# Fitting a minibinder to exposed strands and their polar rim

The site on this target, an unannotated Actinomycetes protein or possibly one domain of it, poses a mixed chemical problem. Its strands offer greasy side chains and backbone groups that need hydrogen-bond partners, while the surrounding loops and helices carry both kinds of charge. Our starting point is a 90-residue minibinder. All structures and binding effects here are computed, not measured.

Target sequence: MMPILNALTDDSPMLILEPTAGQGQSLVKRLEDLENYLKALEYHPKVGICLDTCHVFAAGHDIAKKGGMKETLDLLVEVAGAERIQLIHANDSMDVCGALKDRHQNIGDGFIGVDPFKELLKHPAVKNAPLILETPGMEPEHGKEVALLKGLRG

Starting binder: MSKNMKKAIKLANEIKDILSDIDGDFGEVYKNEFLDKDDDKYYVFQVYNVDYDVDEIGLYEEVGKKKIKDFDLIIDLSSYGILTFVFRRR

This is the structural model for those sequences.
């Protein structure tokens, strides 16, 4: 039993698992691996998932191809359940799919491109989850990217 | 500024103070611009320069003691040393 489970109560925050880009000796890279960690956390109702688009791309999930974002989200739903998807980090990538590097790029300027984010924003499993940017730059750049993403959603 | 936003900002700073007491001094709470809906459902804040060796168990226990009523809380610590607070209205 993982010690953190004793701290998870009705009054505690949710514990968020965020699969990494796979750099170094990371424990969770591929979405398929989440099942083992959910088991170790006893599928506690206070455990949720954050999906970072740069991380899954770096780990080898080819969200850049047409339909690839949908396939990746469908896999996450199969492994974890839609109700556990609590937060989305929307980041493009400075590196190619599978590079195991966590270098975020502004939406549309990296190897993922704009179209996969359109697929993301329309997917039923994540359309009600909060989505934030961790892309380079400060307020002016994020404001433009928020406007871009809102336009893609329609 | 809405009453819910004011409550969320106050709570975010209180949680940052708990974190500082556990793991030392960190950056200021920054309100994050997020994409989801333009409604009064979510309030998102980030703290930068967070140490990777954060005592998560201690943080979760101390935050639980606050018995926050108005929000469900998500805490997410990324590998970049960024702590994200998502306050979701109940």
């Amino acid at each position: 039993m993982m010690p953190i489970l004793n701290a998870l109560t009705d009054d505690s925050p949710m514990l968020i698992l965020e699969p990494t880009a796979g750099q170094g000796q990371s424990l969770v890279k591929r979405l398929e691996d989440l099942e083992n960690y959910l088991k170790a956390l006893e599928y506690h109702p206070k455990v949720g998932i954050c999906l970072d688009t740069c991380h899954v791309f770096a780990a080898g999930h080819d969200i850049a191809k047409k339909g690839g974002m949908k396939e990746t989200l469908d896999l996450l739903v199969e492994v974890a359940g839609a109700e556990r998807i609590q937060l989305i980090h929307a980041n493009d990538s400075m590196d190619v799919c599978g590079a195991l590097k966590d270098r975020h790029q502004n939406i549309g300027d990296g190897f993922i491109g704009v179209d996969p984010f359109k697929e993301l924003l329309k997917h039923p499993a994540v359309k009600n989850a909060p989505l934030i940017l961790e892309t380079p730059g400060m307020e002016p750049e994020h404001g433009k990217e928020v406007a871009l993403l809102k336009g893609l959603r329609g | 500024m809405s009453k819910n936003m004011k409550k969320a900002i106050k709570l975010a700073n209180e949680i940052k103070d708990i974190l500082s007491d556990i793991d030392g001094d960190f950056g200021e709470v920054y309100k994050n611009e997020f994409l989801d809906k333009d409604d009064d459902k979510y309030y998102v804040f980030q703290v930068y320069n967070v140490d990777y060796d954060v005592d998560e168990i201690g943080l979760y226990e101390e935050v639980g003691k606050k018995k926050i009523k108005d929000f469900d809380l998500i805490i997410d610590l990324s590998s970049y040393g960024i702590l994200t607070f998502v306050f979701r209205r109940r």

Each variant makes one or more swaps in the binder and is compared with the current lead, initially the starting design.

## Strand 3 and the loop before strand 1

T84E+R88D is predicted to bind much worse, so the lead stands. In binder strand 3, Thr84 grazes the target's Ile132 and Arg88 hydrogen-bonds to the target's Gln86. The variant has no reliable pose, so we can only suspect that acids suit this partly greasy surface poorly.

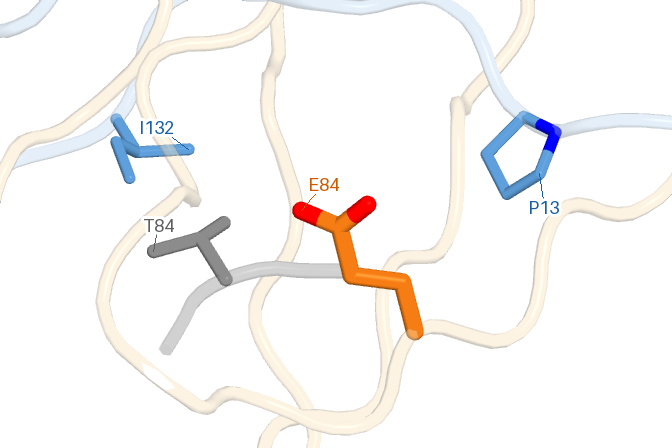
T84E near target Pro13 and Ile132, with the variant laid onto the earlier pose, the old side chain gray, the new one orange and target residues blue. Each close-up shows one of several predicted models, with close polar atoms joined by dashes; the discussion ignores those that don't recur across predictions.

D36T is predicted to be neutral and is not adopted. Either residue at this loop position hydrogen-bonds to the target's Arg153 through its backbone, which may explain why the acid is dispensable.

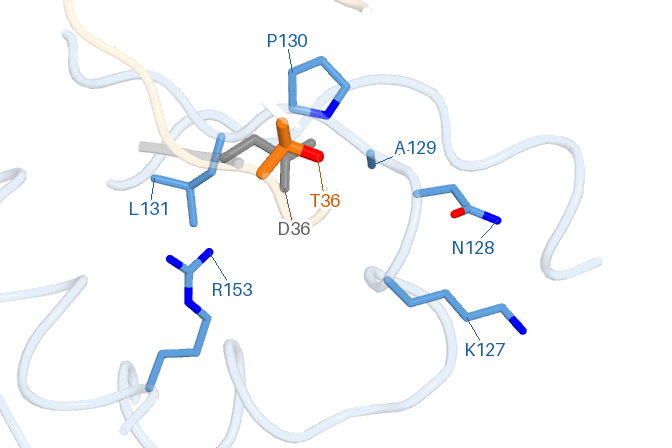
D36T with target residues Lys127 to Leu131 and Arg153.

F34Y+Q46R+D76T is predicted to diminish binding sharply and is dropped. Binder residue 34 moves from the target's Ile132 to Leu131, Leu133 and Val146, while Arg46 in strand 1 forms a salt bridge with target Glu134. However, Thr76 in strand 2 loses the aspartate's hydrogen bond to target His89, and the binder's Leu35 loses its backbone pairing with target Leu131. The rearrangement may cost more than the new contacts repay.

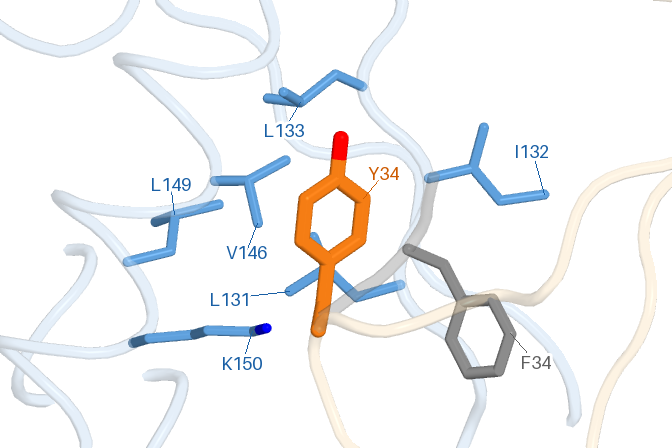
F34Y among target Leu131, Ile132, Leu133 and Val146, with the old binder laid onto the new pose.

## Strands 1 and 2 and their flanking loops

Q46R+I57S+Y80S is predicted to be deleterious and is also set aside. Arg46 again pairs with target Glu134, and the binder's Leu35 again loses its backbone pairing. Both serines give up packing: Ile57 in helix 2 rests on target Pro3 and Ile4, and the loop residue Tyr80 on target Asp102 and His104. Small polar side chains probably cover these surfaces poorly.

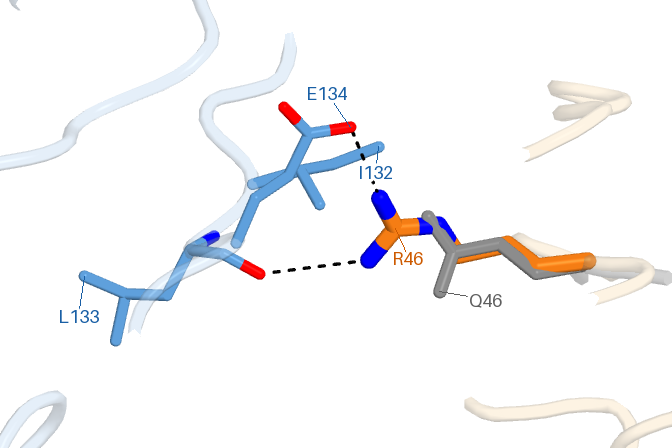
Q46R beside target Ile132, Leu133 and Glu134.

D36S+I74L is predicted to bind better and becomes the current lead. Ser36 preserves the backbone bond to target Arg153. Leu74 in strand 2 still packs against target Met14 and Ile16 but also reaches Gln86, and the binder's neighboring Ile75 gains backbone hydrogen bonds to Met14 and Ile16. Closer strand pairing is a plausible cause, although neither swap is isolated.

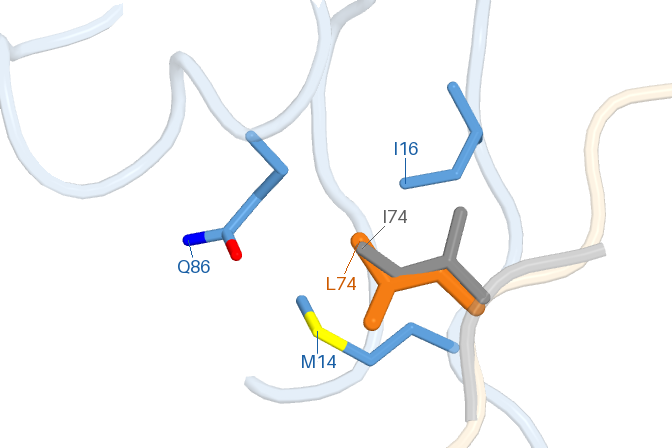
I74L against target Met14, Ile16 and Gln86.

N32V is predicted to boost binding and is carried forward. The loop asparagine only brushes target Glu139, whereas valine settles on target Ile132. The binder's Tyr80 also gains a hydrogen bond to target Glu134. This single swap suggests the value of turning a nearly idle polar residue into hydrophobic cover.

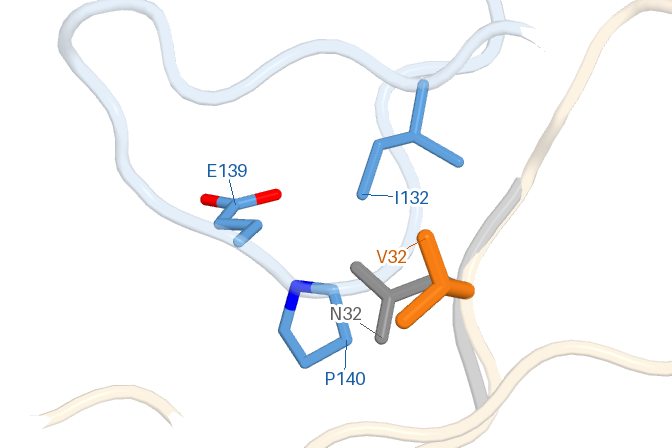
N32V with target Ile132, Glu139 and Pro140.

F34V+L35I+Y80R is predicted to be beneficial and takes over as lead. Phe34 makes only glancing contacts by this stage, while Val34 packs on target Pro130 and Ile132. Ile35 keeps the backbone pairing with target Leu131 and adds packing on that residue and Val146. Arg80 trades tyrosine's hydrogen bonds to target Glu18 and Glu134 for a salt bridge with Asp102 and packing on His104. Snugger aliphatic contacts and complementary charge may both contribute.

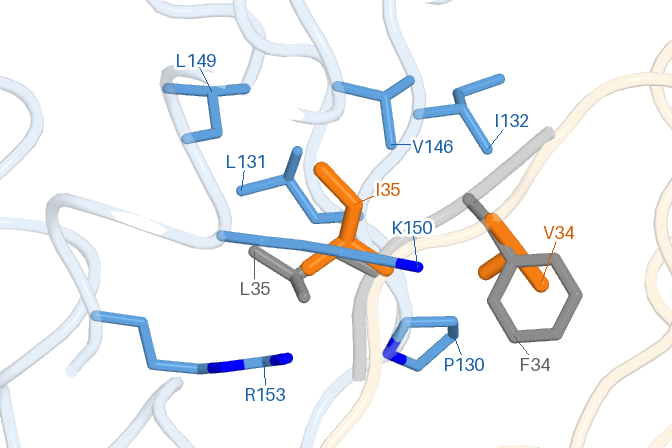
L35I and F34V facing target Pro130, Leu131, Ile132, Val146, Leu149 and Lys150.

## Helix 2, strand 2 and the loop before strand 1

With V63Y+L73Y, the design is predicted to bind worse, and the lead is retained. Both tyrosines, in helix 2 and strand 2 respectively, still touch target Pro13, but residue 73 loses its backbone bond to target Met14. The binder's Ile57 and Tyr60 lose contacts too, suggesting that the rings crowd the helix out of position.

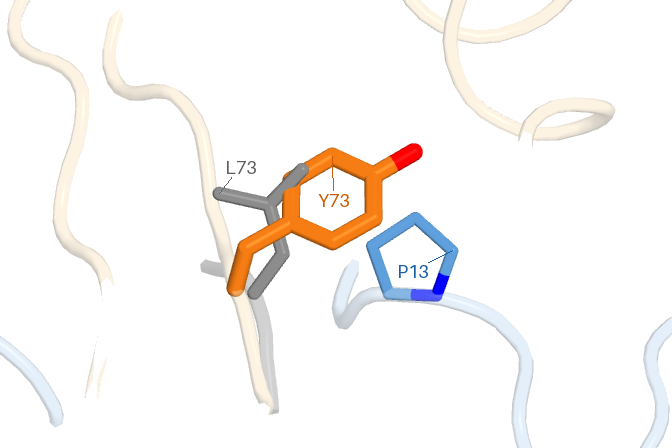
L73Y beside target Pro13.

S36G+I57S+L74I is predicted to be strongly deleterious and is discarded. Gly36 keeps the bond to target Arg153, and Ile74 touches the same residues as leucine. Ser57 retains target Ile4 but loses Pro3, while the binder's Val34 leaves target Ile132. A looser loop and reduced hydrophobic cover could both matter, but the contacts do not clearly account for so large a drop.

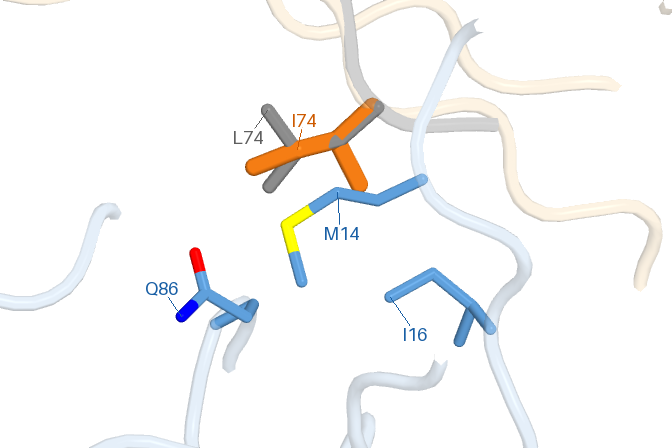
L74I with target Met14, Ile16 and Gln86.

S36N+K37F+D76S is predicted to diminish binding, leaving the lead unchanged. Asn36 abandons target Arg153 for the backbone of Val126, Ala129 and Leu131, and Phe37 packs on target Asn128 and Pro130, where lysine makes little contact. Ser76 removes a like-charge clash with target Glu18 but also stops packing against it. Meanwhile, binder Val34 loses target Ile132 and binder Lys67 loses its salt bridge with target Asp11, losses that may outweigh the gains.

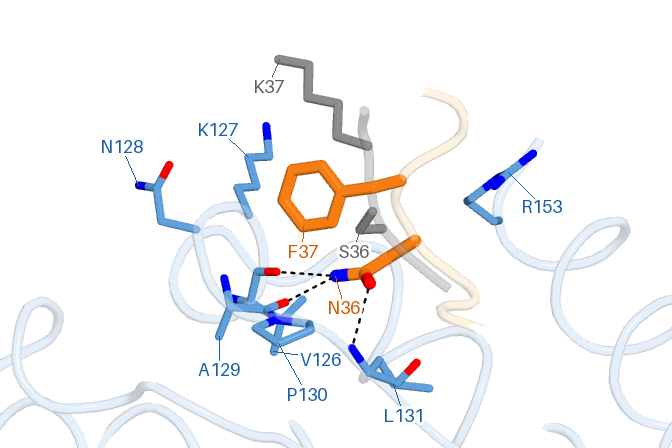
S36N and K37F along target Val126 to Leu131 and Arg153.

I75M+D76R is predicted to bind far worse and is not kept. Arg76 replaces repulsion from target Glu18 with a salt bridge. Yet Met75 lacks isoleucine's packing on target Pro13 and its backbone bonds to Met14 and Ile16. An attractive charge pair apparently cannot make up for broken strand pairing.

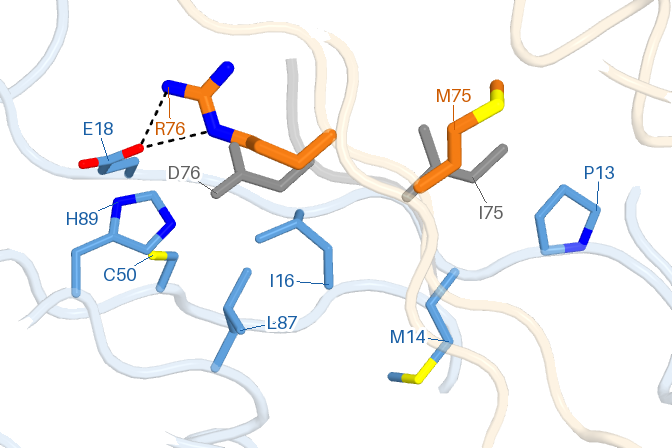
D76R and I75M with target Pro13, Met14, Ile16 and Glu18.

L74T on its own is predicted to be deleterious, so leucine stays. Threonine still touches target Met14 and Ile16 but misses Gln86, which also loses its hydrogen bond from the binder's Arg88. Together with the isoleucine comparisons, this suggests a preference for a hydrophobic side chain that branches farther from the backbone.

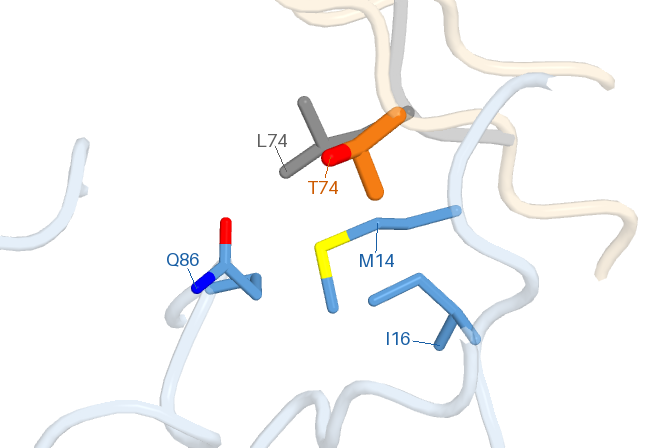
L74T against target Met14, Ile16 and Gln86.

## Core and rim of the interface

Y48F+E56Q is predicted to leave binding about the same and is not adopted. Residue 48 in strand 1 has no lasting target contact in either form, and residue 56 in helix 2 merely skims target Ile4 and Leu15. The hydroxyl and the charge probably contribute little here.

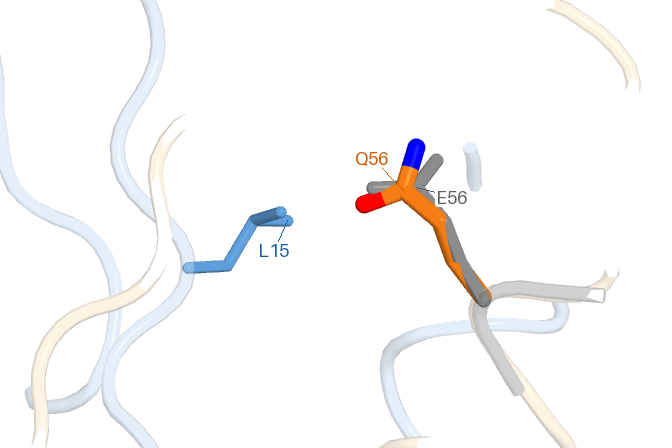
E56Q near target Leu15.

I75K is predicted to diminish binding severely, so isoleucine remains. Ile75 packs on target Pro13 and pairs with the target's strand, while the lysine variant yields no dependable pose. A flexible, charged side chain is likely a poor substitute in this hydrophobic spot.

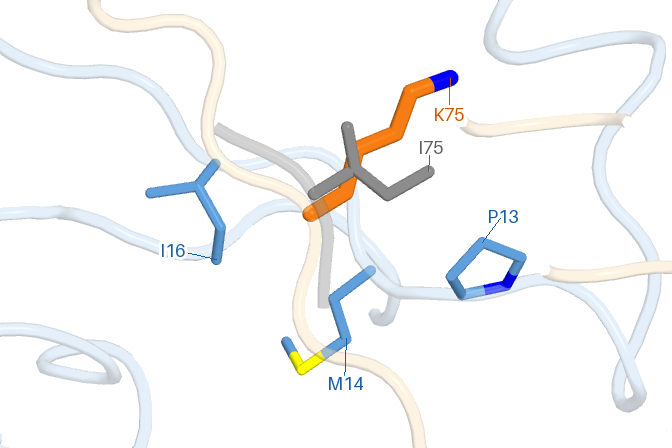
I75K with target Pro13, Met14 and Ile16.

For Y42L+E61K+S78N, the design is predicted to bind much worse, and the lead holds. Leu42 in strand 1 keeps contact with target Pro130, and residue 78 in strand 2 stays marginal to target Glu18. In helix 2, residue 61 shifts from target Ala7 to Ile4, and Ile57 loses its packing on target Pro3 and Ile4. Binder Val44 also leaves target Ile132. New contacts with target Asp11 seem unable to offset this lost hydrophobic cover.

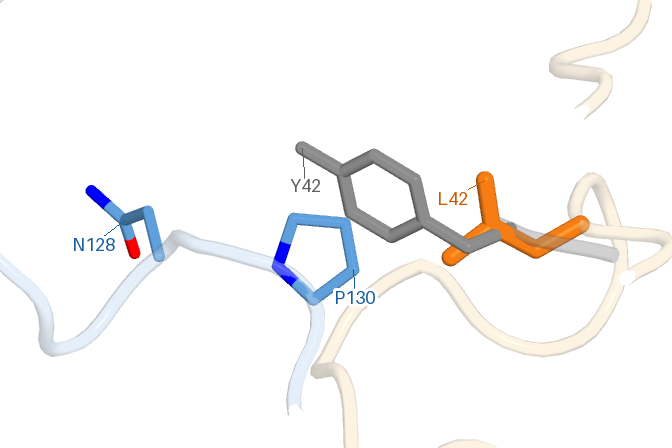
Y42L beside target Asn128 and Pro130.

V34W is predicted to bind worse and is rejected. Valine packs on target Pro130 and Ile132, but tryptophan only grazes them, and the binder's Glu33 loses contact with target Val146. As the phenylalanine and tyrosine results also hint, a compact side chain seems to suit this loop position.

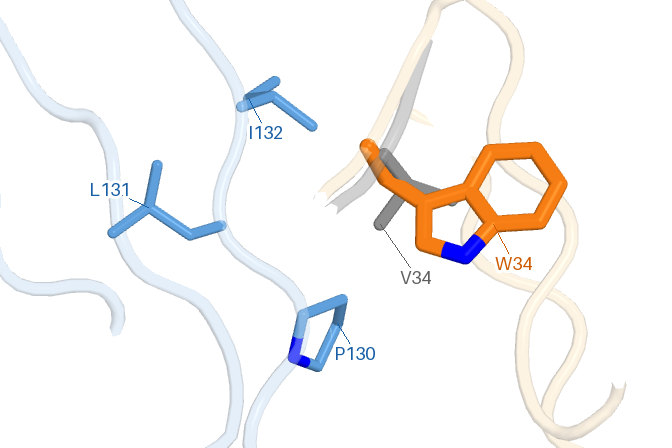
V34W with target Pro130, Leu131 and Ile132.

## The whole interface

The best design carries N32V+F34V+L35I+D36S+I74L+Y80R. It has a confidently modelled interface and is predicted to bind far better than the start.

Final binder: MSKNMKKAIKLANEIKDILSDIDGDFGEVYKVEVISKDDDKYYVFQVYNVDYDVDEIGLYEEVGKKKIKDFDLLIDLSSRGILTFVFRRR

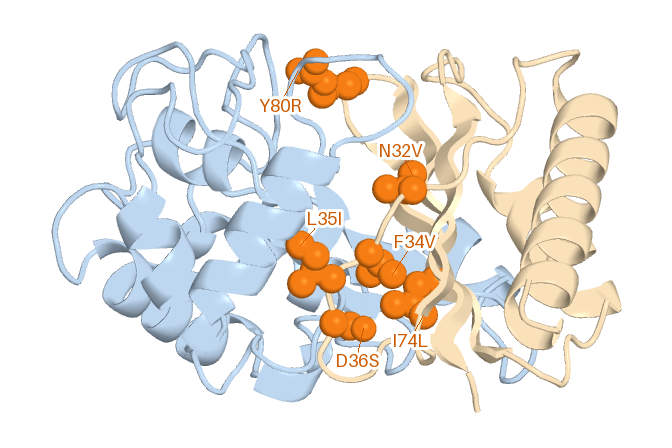
The final complex, with the target pale blue, the binder pale orange and side chains that differ from the start shown as orange spheres.

The predictions favor backbone pairing supported by well-fitted aliphatic side chains. Binder Leu73, Leu74 and Ile75 run along target Pro13 to Ile16, with single swaps supporting the choices at 74 and 75. Beside them, binder Ile57 and Tyr60 cover the target's N-terminal hydrophobic patch. On the other side, binder Val32, Val34 and Ile35 cover target Pro130 to Ile132, with Ile35 also pairing through its backbone.

At the rim, the favored design places binder Arg80 against target Asp102, Lys67 against Asp11 and Arg88 against Gln86. Binder Asp76 remains despite the nearby target Glu18, although its replacements are only tested alongside other swaps.

The predictions argue against large rings at binder position 34, threonine at 74 and lysine at 75. More tentatively, they disfavor serine at 57, paired tyrosines at 63 and 73, paired acids at 84 and 88, and any salt bridge gained at the expense of backbone pairing.